Side-chain changes in a nanobody against a NifU family protein

The target is a bacterial NifU family protein.

Target sequence: MEERVRTLLEQEVRPVIQRDGGDIVFMGMDGKTVQVQLQGACVGCPNSAYTLQMGVERYLKQMIPEIEGVVSV

Starting nanobody, numbered sequentially rather than by an antibody scheme: QVQLVESGGGLAQAGGSLRLSCAASGRTSSILSMAWFRQPPGKEREFVAAGSARRWITYYADSVKGRFTISRDNAKNTVYLQMNSLKPEDTAVYYCAAIAFDSDAPDIFTDYWGQGTQVTVSS

The two are predicted to dock like this:
Amino acid sequence: MEERVRTLLEQEVRPVIQRDGGDIVFMGMDGKTVQVQLQGACVGCPNSAYTLQMGVERYLKQMIPEIEGVVSV
Amino acid sequence: QVQLVESGGGLAQAGGSLRLSCAASGRTSSILSMAWFRQPPGKEREFVAAGSARRWITYYADSVKGRFTISRDNAKNTVYLQMNSLKPEDTAVYYCAAIAFDSDAPDIFTDYWGQGTQVTVSS
């Protein structure tokens, strides 16, 4: 699971987020919960990091339904 | 905006095969993943298979693993579901879905769904 999560984040999600000025870094797994560090892609939006986290969670759960959540560390 | 159109559904015999297609149009470069879901009669919609847009990392539900294959044709912006060794339990409306990234959108990630295509497998 971890290698598939890392590949999805690094090779699929990160390039798209970086295009718009943000970033996502895979930090590890806590059981079925994915740990990330996020920088928002929406300058001046107070919830941009949280909104991005929720979207990443939805994406990862579609690709790997056993994932229980995504948290920022 | 992304539009998804499914085709290829129909009637099959148990043990037979069908190939579903999902054509994507619009801002297809924003797509991060394409997936197939199905809704059997009287049941909740369930995940079938997914593929990532760039590296084509795939995932399958256990119930279809080894029988179904998700594939793509990037030149046509089309994703396929090859369904082999069909069982009556595979009877469902099959939906194509996509997640797209747009940093200007309110939710940043947007879900798109097709209209569905009926697959019926008789014994």
């Amino acid at each position: 699971m971890e290698e598939r999560v890392r590949t999805l984040l690094e090779q699929e999600v990160r390039p798209v987020i970086q295009r718009d000025g943000g970033d996502i870094v895979f930090m590890g797994m806590d059981g079925k919960t994915v740990q990330v560090q996020l920088q928002g892609a929406c300058v001046g939006c107070p919830n941009s990091a949280y909104t991005l986290q929720m979207g990443v969670e939805r994406y990862l759960k579609q690709m790997i339904p056993e994932i229980e959540g995504v948290v920022s560390v | 905006q992304v539009q998804l159109v499914e085709s290829g559904g129909g009637l099959a015999q148990a043990g037979g095969s069908l190939r579903l297609s999902c054509a994507a149009s619009g801002r297809t470069s924003s797509i991060l993943s394409m997936a197939w879901f199905r809704q059997p009669p009287g049941k909740e919609r369930e995940f079938v298979a997914a593929g990532s847009a760039r590296r084509w990392i795939t995932y399958y539900a256990d119930s279809v693993k080894g029988r179904f294959t998700i594939s793509r044709d990037n030149a046509k912006n089309t994703v396929y579901l090859q369904m082999n060794s069909l069982k009556p339990e595979d009877t469902a409306v099959y939906y194509c879905a996509a997640i797209a990234f747009d940093s200007d959108a309110p939710d940043i990630f947007t879900d798109y769904w097709g209209q569905g295509t009926q697959v019926t497998v008789s014994s």

Every structure and outcome here reflects how a prediction model sees the interface, and none comes from an experiment.

1. The first variant changes the binder's L to R at position 32 in CDR1 and I to R at position 108 in CDR3. L32 rests against target V16 and Y59, and I108 against target T51 and L52. The modelled interface improves, and this variant becomes the template, the design on which further mutations are made. R32 keeps both contacts and adds a backbone hydrogen bond to target Y59, while R108 stays on L52 and forms a salt bridge with target D20. Arginine probably suits these sites because its long stem preserves packing while its tip reaches polar groups.

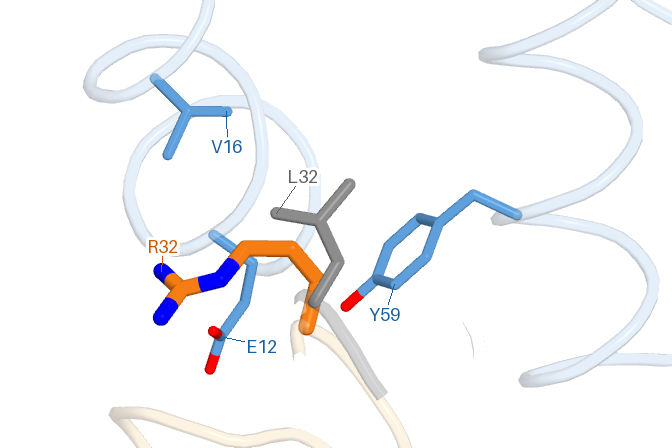
L to R at position 32, with the old side chain gray, the new one orange, and target E12, V16 and Y59 blue. Here and below, any dashes link polar atoms that lie close in one sampled model; the text goes by what most predictions agree on, which may be fewer bonds.

2. R becomes L at position 55 in CDR2, and P becomes E at position 106 in CDR3. R55 lies against target Q11 and makes a backbone hydrogen bond to E12, while P106 grazes target T51. Again the modelled interface improves, and both mutations enter the template. L55 retains the arginine's contacts, E106 gains packing and a backbone hydrogen bond at T51, and binder R32 now forms a salt bridge with target E12. Either gain could contribute.

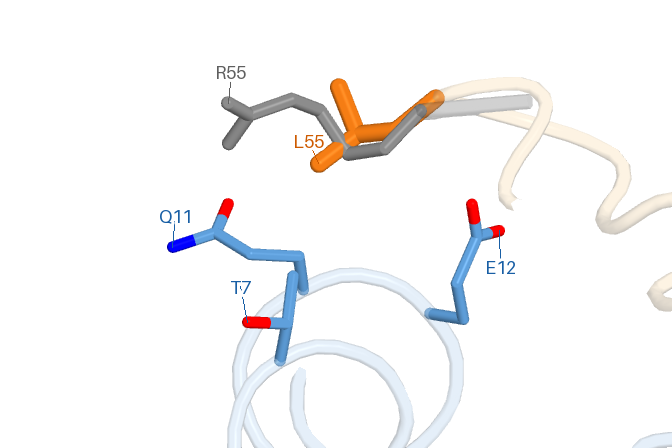
R to L at position 55, beside target T7, Q11 and E12.

3. This variant pairs R to N at position 32 with S to E at position 103 in CDR3. R32 bonds to both the side chain and backbone of target E12 and lies along target V16 and Y59; S103 only brushes target D20. The modelled interface deteriorates, so the template stands. N32 keeps the bond to the E12 backbone but loses the salt bridge and V16, and E103 remains marginal. Asparagine, short and neutral, seems unable to cover the same ground.

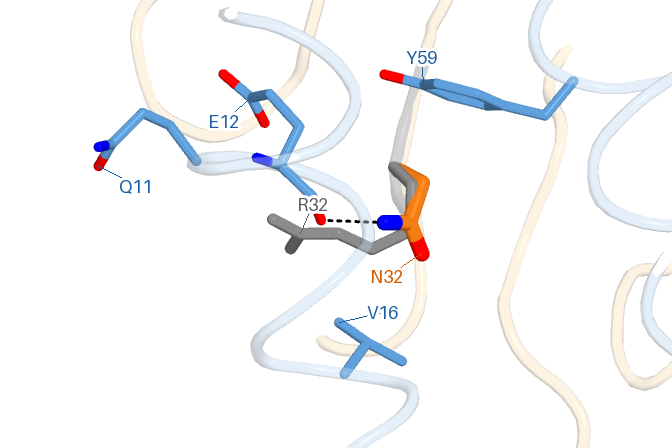
R to N at position 32, with target Q11, E12, V16 and Y59.

4. Within CDR3, S changes to T at position 103 and D to L at position 107. S103 skims target D20, whereas D107 contacts target T51 and G55 and pairs with R58. The result is a deterioration of the modelled interface. T103 sits much as serine does, but L107 hardly reaches target T51 and L52, and binder E106 loses its packing on T51. The missing salt bridge to R58 is the likeliest cost.

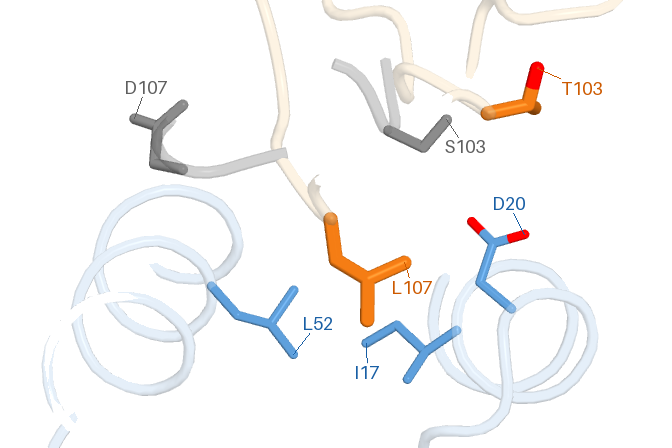
D to L at position 107 and S to T at position 103 near target I17, D20 and L52, with the old binder laid onto the new pose.

5. R reverts to L at position 32, alongside S to A at position 52 in CDR2. Both outgoing residues engage target E12, R32 through its salt bridge and S52 through a hydrogen bond, and S52 also touches target M63. The modelled interface deteriorates sharply. L32 still meets target V16 and Y59, and A52 still meets E12 and M63, but neither bonds to E12. Its carboxylate is probably left covered without enough polar partners.

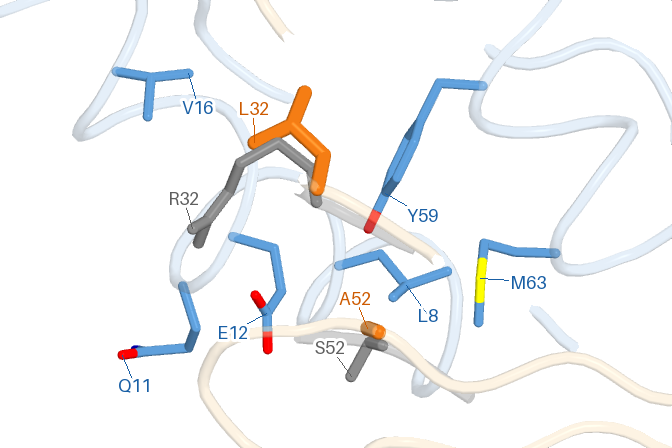
R to L at position 32 and S to A at position 52, among target E12, V16, Y59 and M63.

6. CDR2 receives S to D at position 52 and Y to L at position 59. S52 hydrogen-bonds to target E12, and the binder's Y59 lies on target I64 and P65 while bonding to E66. Deterioration of the modelled interface is severe, and the nanobody can no longer be placed reliably. Plausibly D52 repels E12, while leucine lacks the tyrosine's ring and hydroxyl.

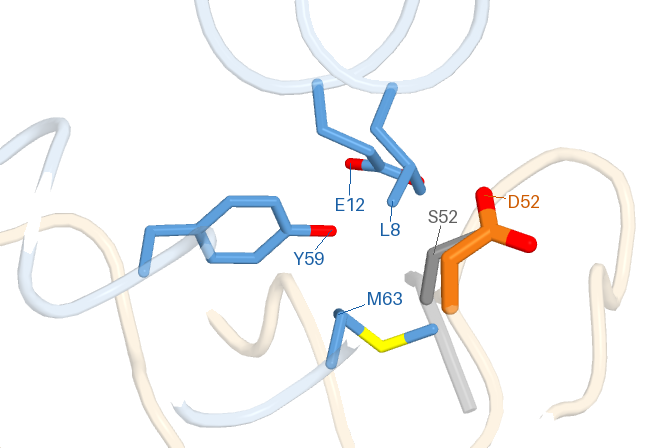
S to D at position 52, with target L8, E12, Y59 and M63.

7. The mutations are R to F at position 32 and D to L at position 107. In the template these residues form salt bridges with target E12 and R58, respectively. The modelled interface deteriorates markedly. F32 spreads over target E12, V13, V16 and Y59, L107 shifts to target D20, and binder F101 loses target I17 and D20. Broader packing apparently cannot repay the loss of the charge pairs.

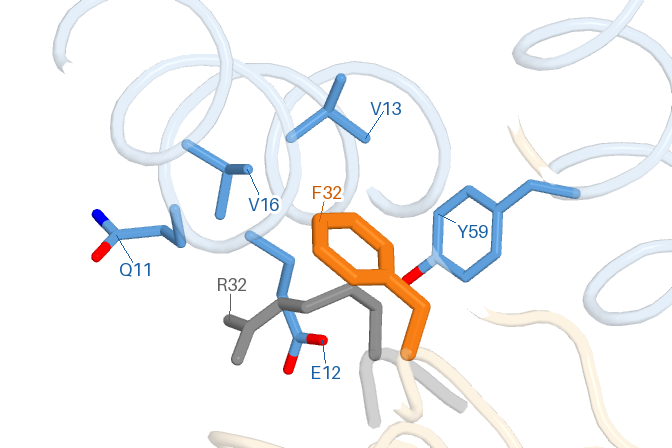
R to F at position 32, beside target E12, V13, V16 and Y59.

8. R to F at position 32 now accompanies R to K at position 54 in CDR2. R32 spans target E12, V16 and Y59, and R54 makes a backbone hydrogen bond to E12. Here too the modelled interface deteriorates greatly. K54 keeps its bond and adds one to the backbone of target Q11, while F32 offers only packing against V16 and Y59. Since lysine preserves the charge at position 54, suspicion falls on the loss of R32's polar contacts.

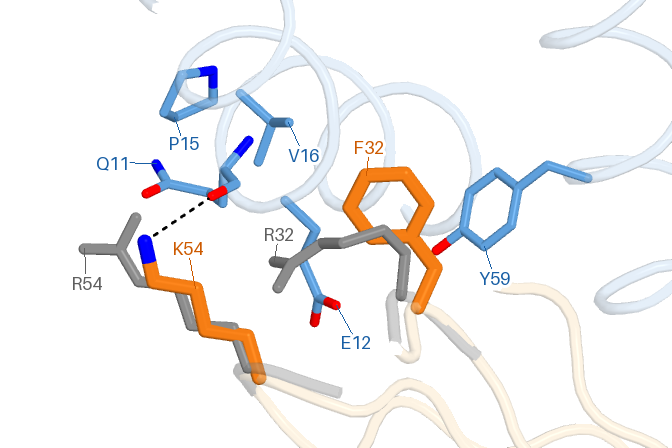
R to F at position 32 and R to K at position 54, with target Q11, E12, P15, V16 and Y59.

9. S gives way to P at position 103, and D to E at position 107. S103 is at the fringe of target D20, and D107 touches target T51 and G55 while pairing with R58. The modelled interface improves, and the template takes both mutations. E107 keeps the salt bridge and lies against target T51 and M54, while P103 stays peripheral. Elsewhere, binder F109 gains target V16 and I17, although binder D111 loses its salt bridge to R58. The longer acid may fit better, or proline may stiffen CDR3 in a useful shape.

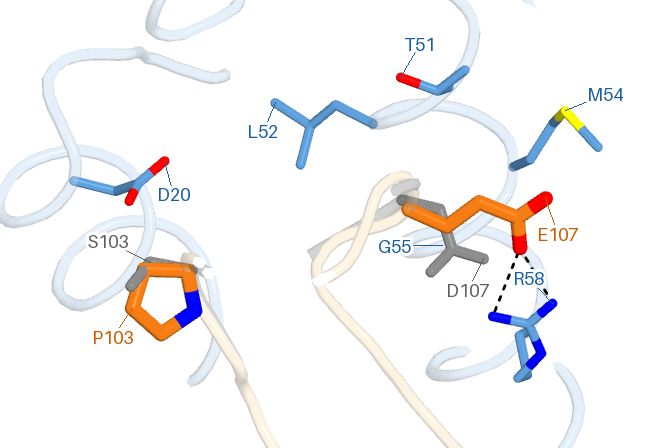
D to E at position 107 and S to P at position 103, near target D20, T51, M54 and R58.

10. This variant carries F to I at position 101 and E to S at position 106, both in CDR3. F101 covers target V16 and D20, and E106 holds target T51 by packing and a backbone hydrogen bond. A large deterioration of the modelled interface follows. I101 reaches only V16, S106 loses the hydrogen bond, and binder F109 slips from target I17 and V56. The smaller side chains may leave the whole loop less well seated.

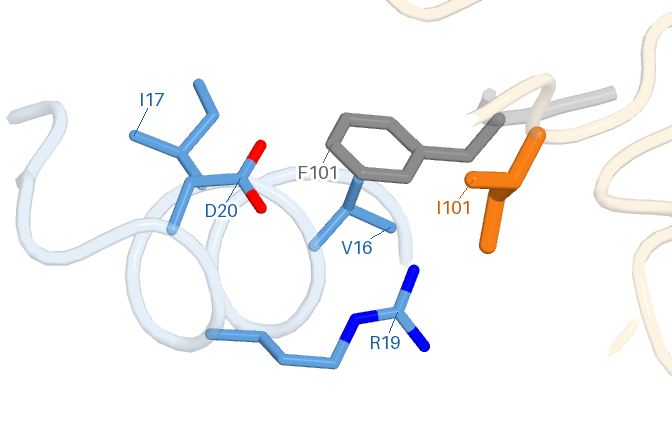
F to I at position 101, with target V16, I17, R19 and D20.

11. G is changed to L at position 51 in CDR2, and I to E at position 99 in CDR3. G51 scarcely meets target M63, whereas I99 nestles against target R58, Y59 and Q62. The modelled interface deteriorates so far that no dependable pose remains. Leucine may not fit in the glycine's space, and glutamate may be costly to bury even near R58.

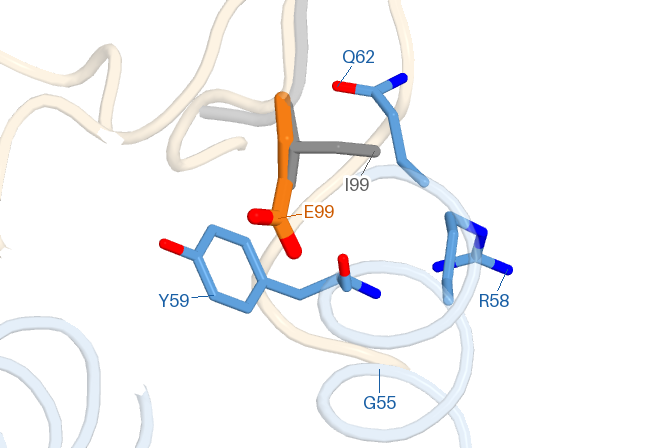
I to E at position 99 near target G55, R58, Y59 and Q62, with the variant laid onto the template's pose.

12. R to N at position 32 is combined with A to Y at position 97, at the base of CDR3. R32 engages target E12, V16 and Y59, and A97 just reaches target Q62. The modelled interface deteriorates steeply. Y97 packs against Q62, but N32 again gives up the salt bridge and V16. The fall is larger than in variant 3, so the tyrosine's bulk may add a cost, though the templates also differ.

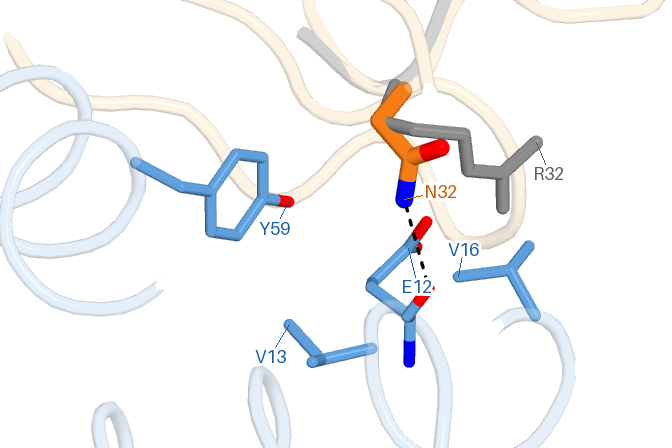
R to N at position 32, beside target E12, V13, V16 and Y59.

13. I becomes V at position 99, and E returns to P at position 106. I99 contacts target R58, Y59 and Q62, and E106 sits on target T51. With this pair the modelled interface deteriorates. V99 loses R58 while gaining a backbone hydrogen bond to Q62, and P106 leaves T51 for target D20. Thinner contact along the helix bearing T51 and R58 is a reasonable explanation.

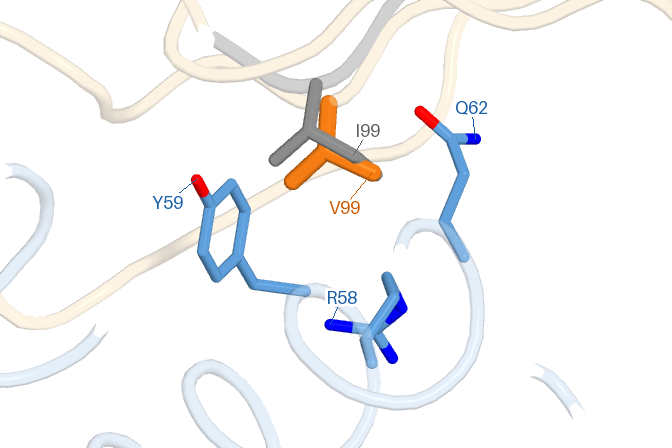
I to V at position 99, with target R58, Y59 and Q62.

14. In CDR2, G changes to A at position 51 and T to V at position 58. The old residues make only glancing contact with target M63 and R4, respectively. The modelled interface deteriorates. A51 and V58 graze the same partners, and the contacts do not explain the result.

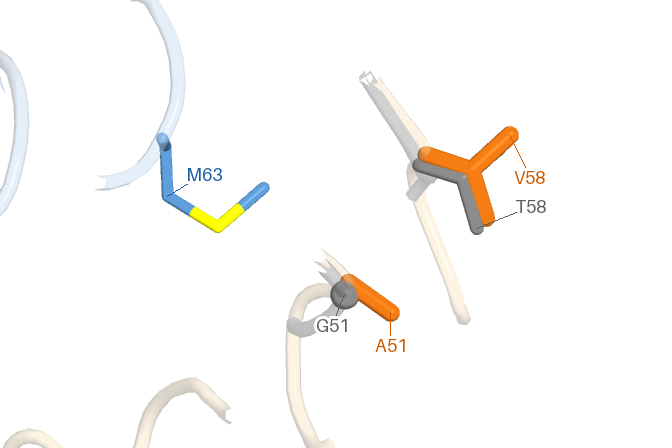
T to V at position 58 and G to A at position 51, with target M63.

15. Neighbours in CDR3 change together, R to E at position 108 and F to G at position 109. R108 pairs with target D20, and F109 sits among target V13, V16, I17, L52, G55 and V56. The modelled interface deteriorates drastically, leaving the binder's placement uncertain. Glycine presumably empties the hydrophobic groove between the target's helices, while E108 would bring a like charge toward D20.

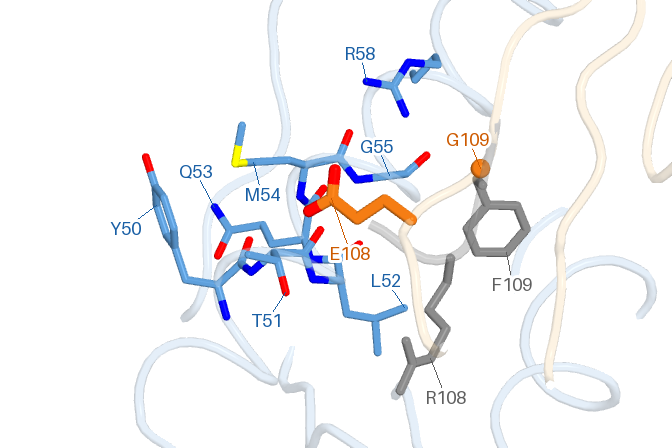
F to G at position 109 and R to E at position 108 near target T51, L52, G55 and R58, with the variant laid onto the template's pose.

16. The variant joins R to I at position 32 with E to D at position 106. R32 stretches across target E12, V16 and Y59, and E106 rests on target T51. There is a pronounced deterioration in the modelled interface. I32 retains only packing against target Y59, and D106 only the backbone hydrogen bond to T51, which binder E107 also ceases to touch. Both replacements seem too short, and isoleucine has no charge to offer E12.

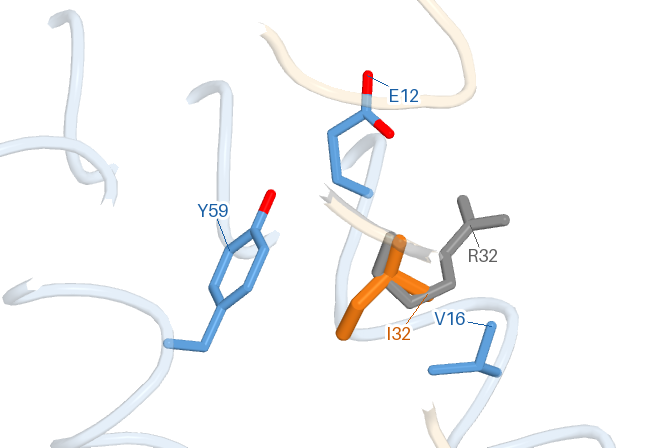
R to I at position 32, with target E12, V16 and Y59.

17. A is mutated to H at position 35 in CDR1, and S to V at position 52. A35 fits against target Q62, while S52 bonds to target E12 and touches M63. The modelled interface deteriorates heavily, and no trustworthy arrangement of the complex emerges. Both sites may be too cramped for larger residues, and valine cannot supply the serine's hydrogen bond.

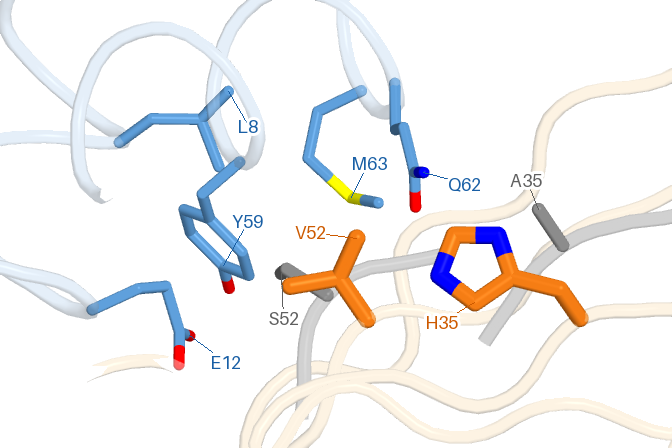
S to V at position 52 and A to H at position 35, among target L8, E12, Y59, Q62 and M63.

18. Here I changes to G at position 57 in CDR2, and I to P at position 99. I57 lies across target R4, T7 and L8, and I99 across target R58, Y59 and Q62. The modelled interface suffers a major deterioration, with no reliable pose to inspect. Glycine probably forfeits the packing on the target's first helix, and proline may distort the start of CDR3.

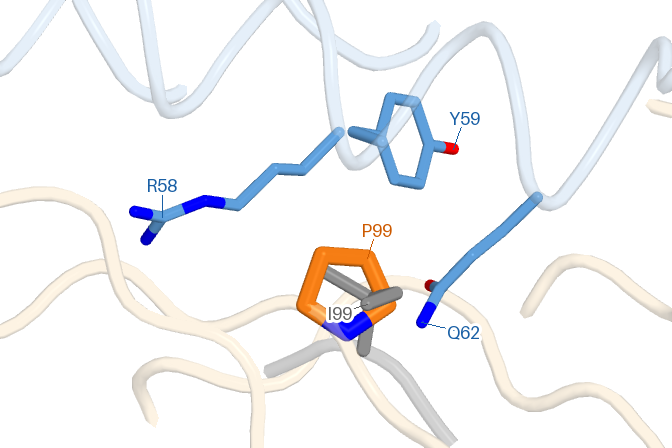
I to P at position 99 near target R58, Y59 and Q62, with the variant laid onto the template's pose.

19. R to L at position 32 comes with F to H at position 101. R32 contacts target E12, V16 and Y59, and F101 contacts target V16 and D20. The modelled interface deteriorates. H101 stays on V16 and hydrogen-bonds to D20, but L32 touches only target Y59. The decline is milder than in variant 5, perhaps because binder S52 remains to serve E12 or because the new bond partly compensates.

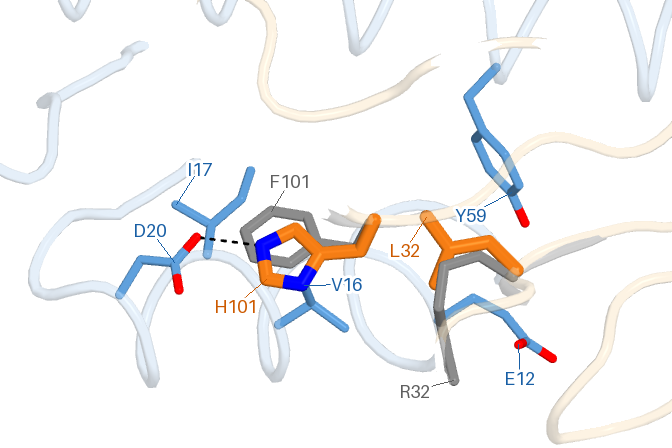
R to L at position 32 and F to H at position 101, with target E12, V16, I17, D20 and Y59.

The best design overall is variant 9, which carries R32, L55, P103, E106, E107 and R108 as its changes from the start. Its modelled interface is greatly improved over the starting one and is predicted with confidence.

Final sequence: QVQLVESGGGLAQAGGSLRLSCAASGRTSSIRSMAWFRQPPGKEREFVAAGSARLWITYYADSVKGRFTISRDNAKNTVYLQMNSLKPEDTAVYYCAAIAFDPDAEERFTDYWGQGTQVTVSS

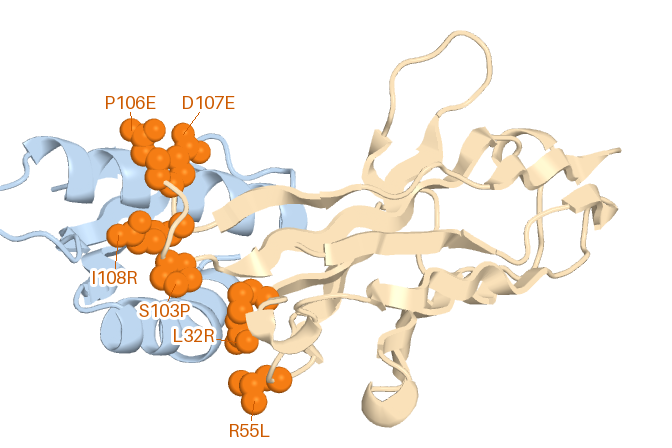
The whole final complex, with the target pale blue, the binder pale orange, and side chains that differ from the start as orange spheres.

The predictions favor a binder that covers the target's helices with hydrophobic side chains and answers the charges around them. Because the mutations come in pairs, each position's role is an inference. At the centre, binder F109 fills the groove between the helices, F101 covers target V16, and I99 lies on target R58, Y59 and Q62. Farther out, binder I57 covers target R4, T7 and L8, and binder Y59 meets the target loop from I64 to E66.

Around this core, the predictions favor long, complementary charges: arginine at position 32 for target E12, arginine at 108 for target D20, and an acid at 107 for target R58. The case for R32 is the most consistent, since every variant that replaces it fares worse. Serine at 52 gives E12 a further partner, and glutamate at 106 holds target T51. The changes to avoid, as modelled, are trading these polar contacts for hydrophobic bulk, placing acids opposite E12 or D20, shrinking the core side chains, and enlarging the small binder residues at positions 35, 51 and 52.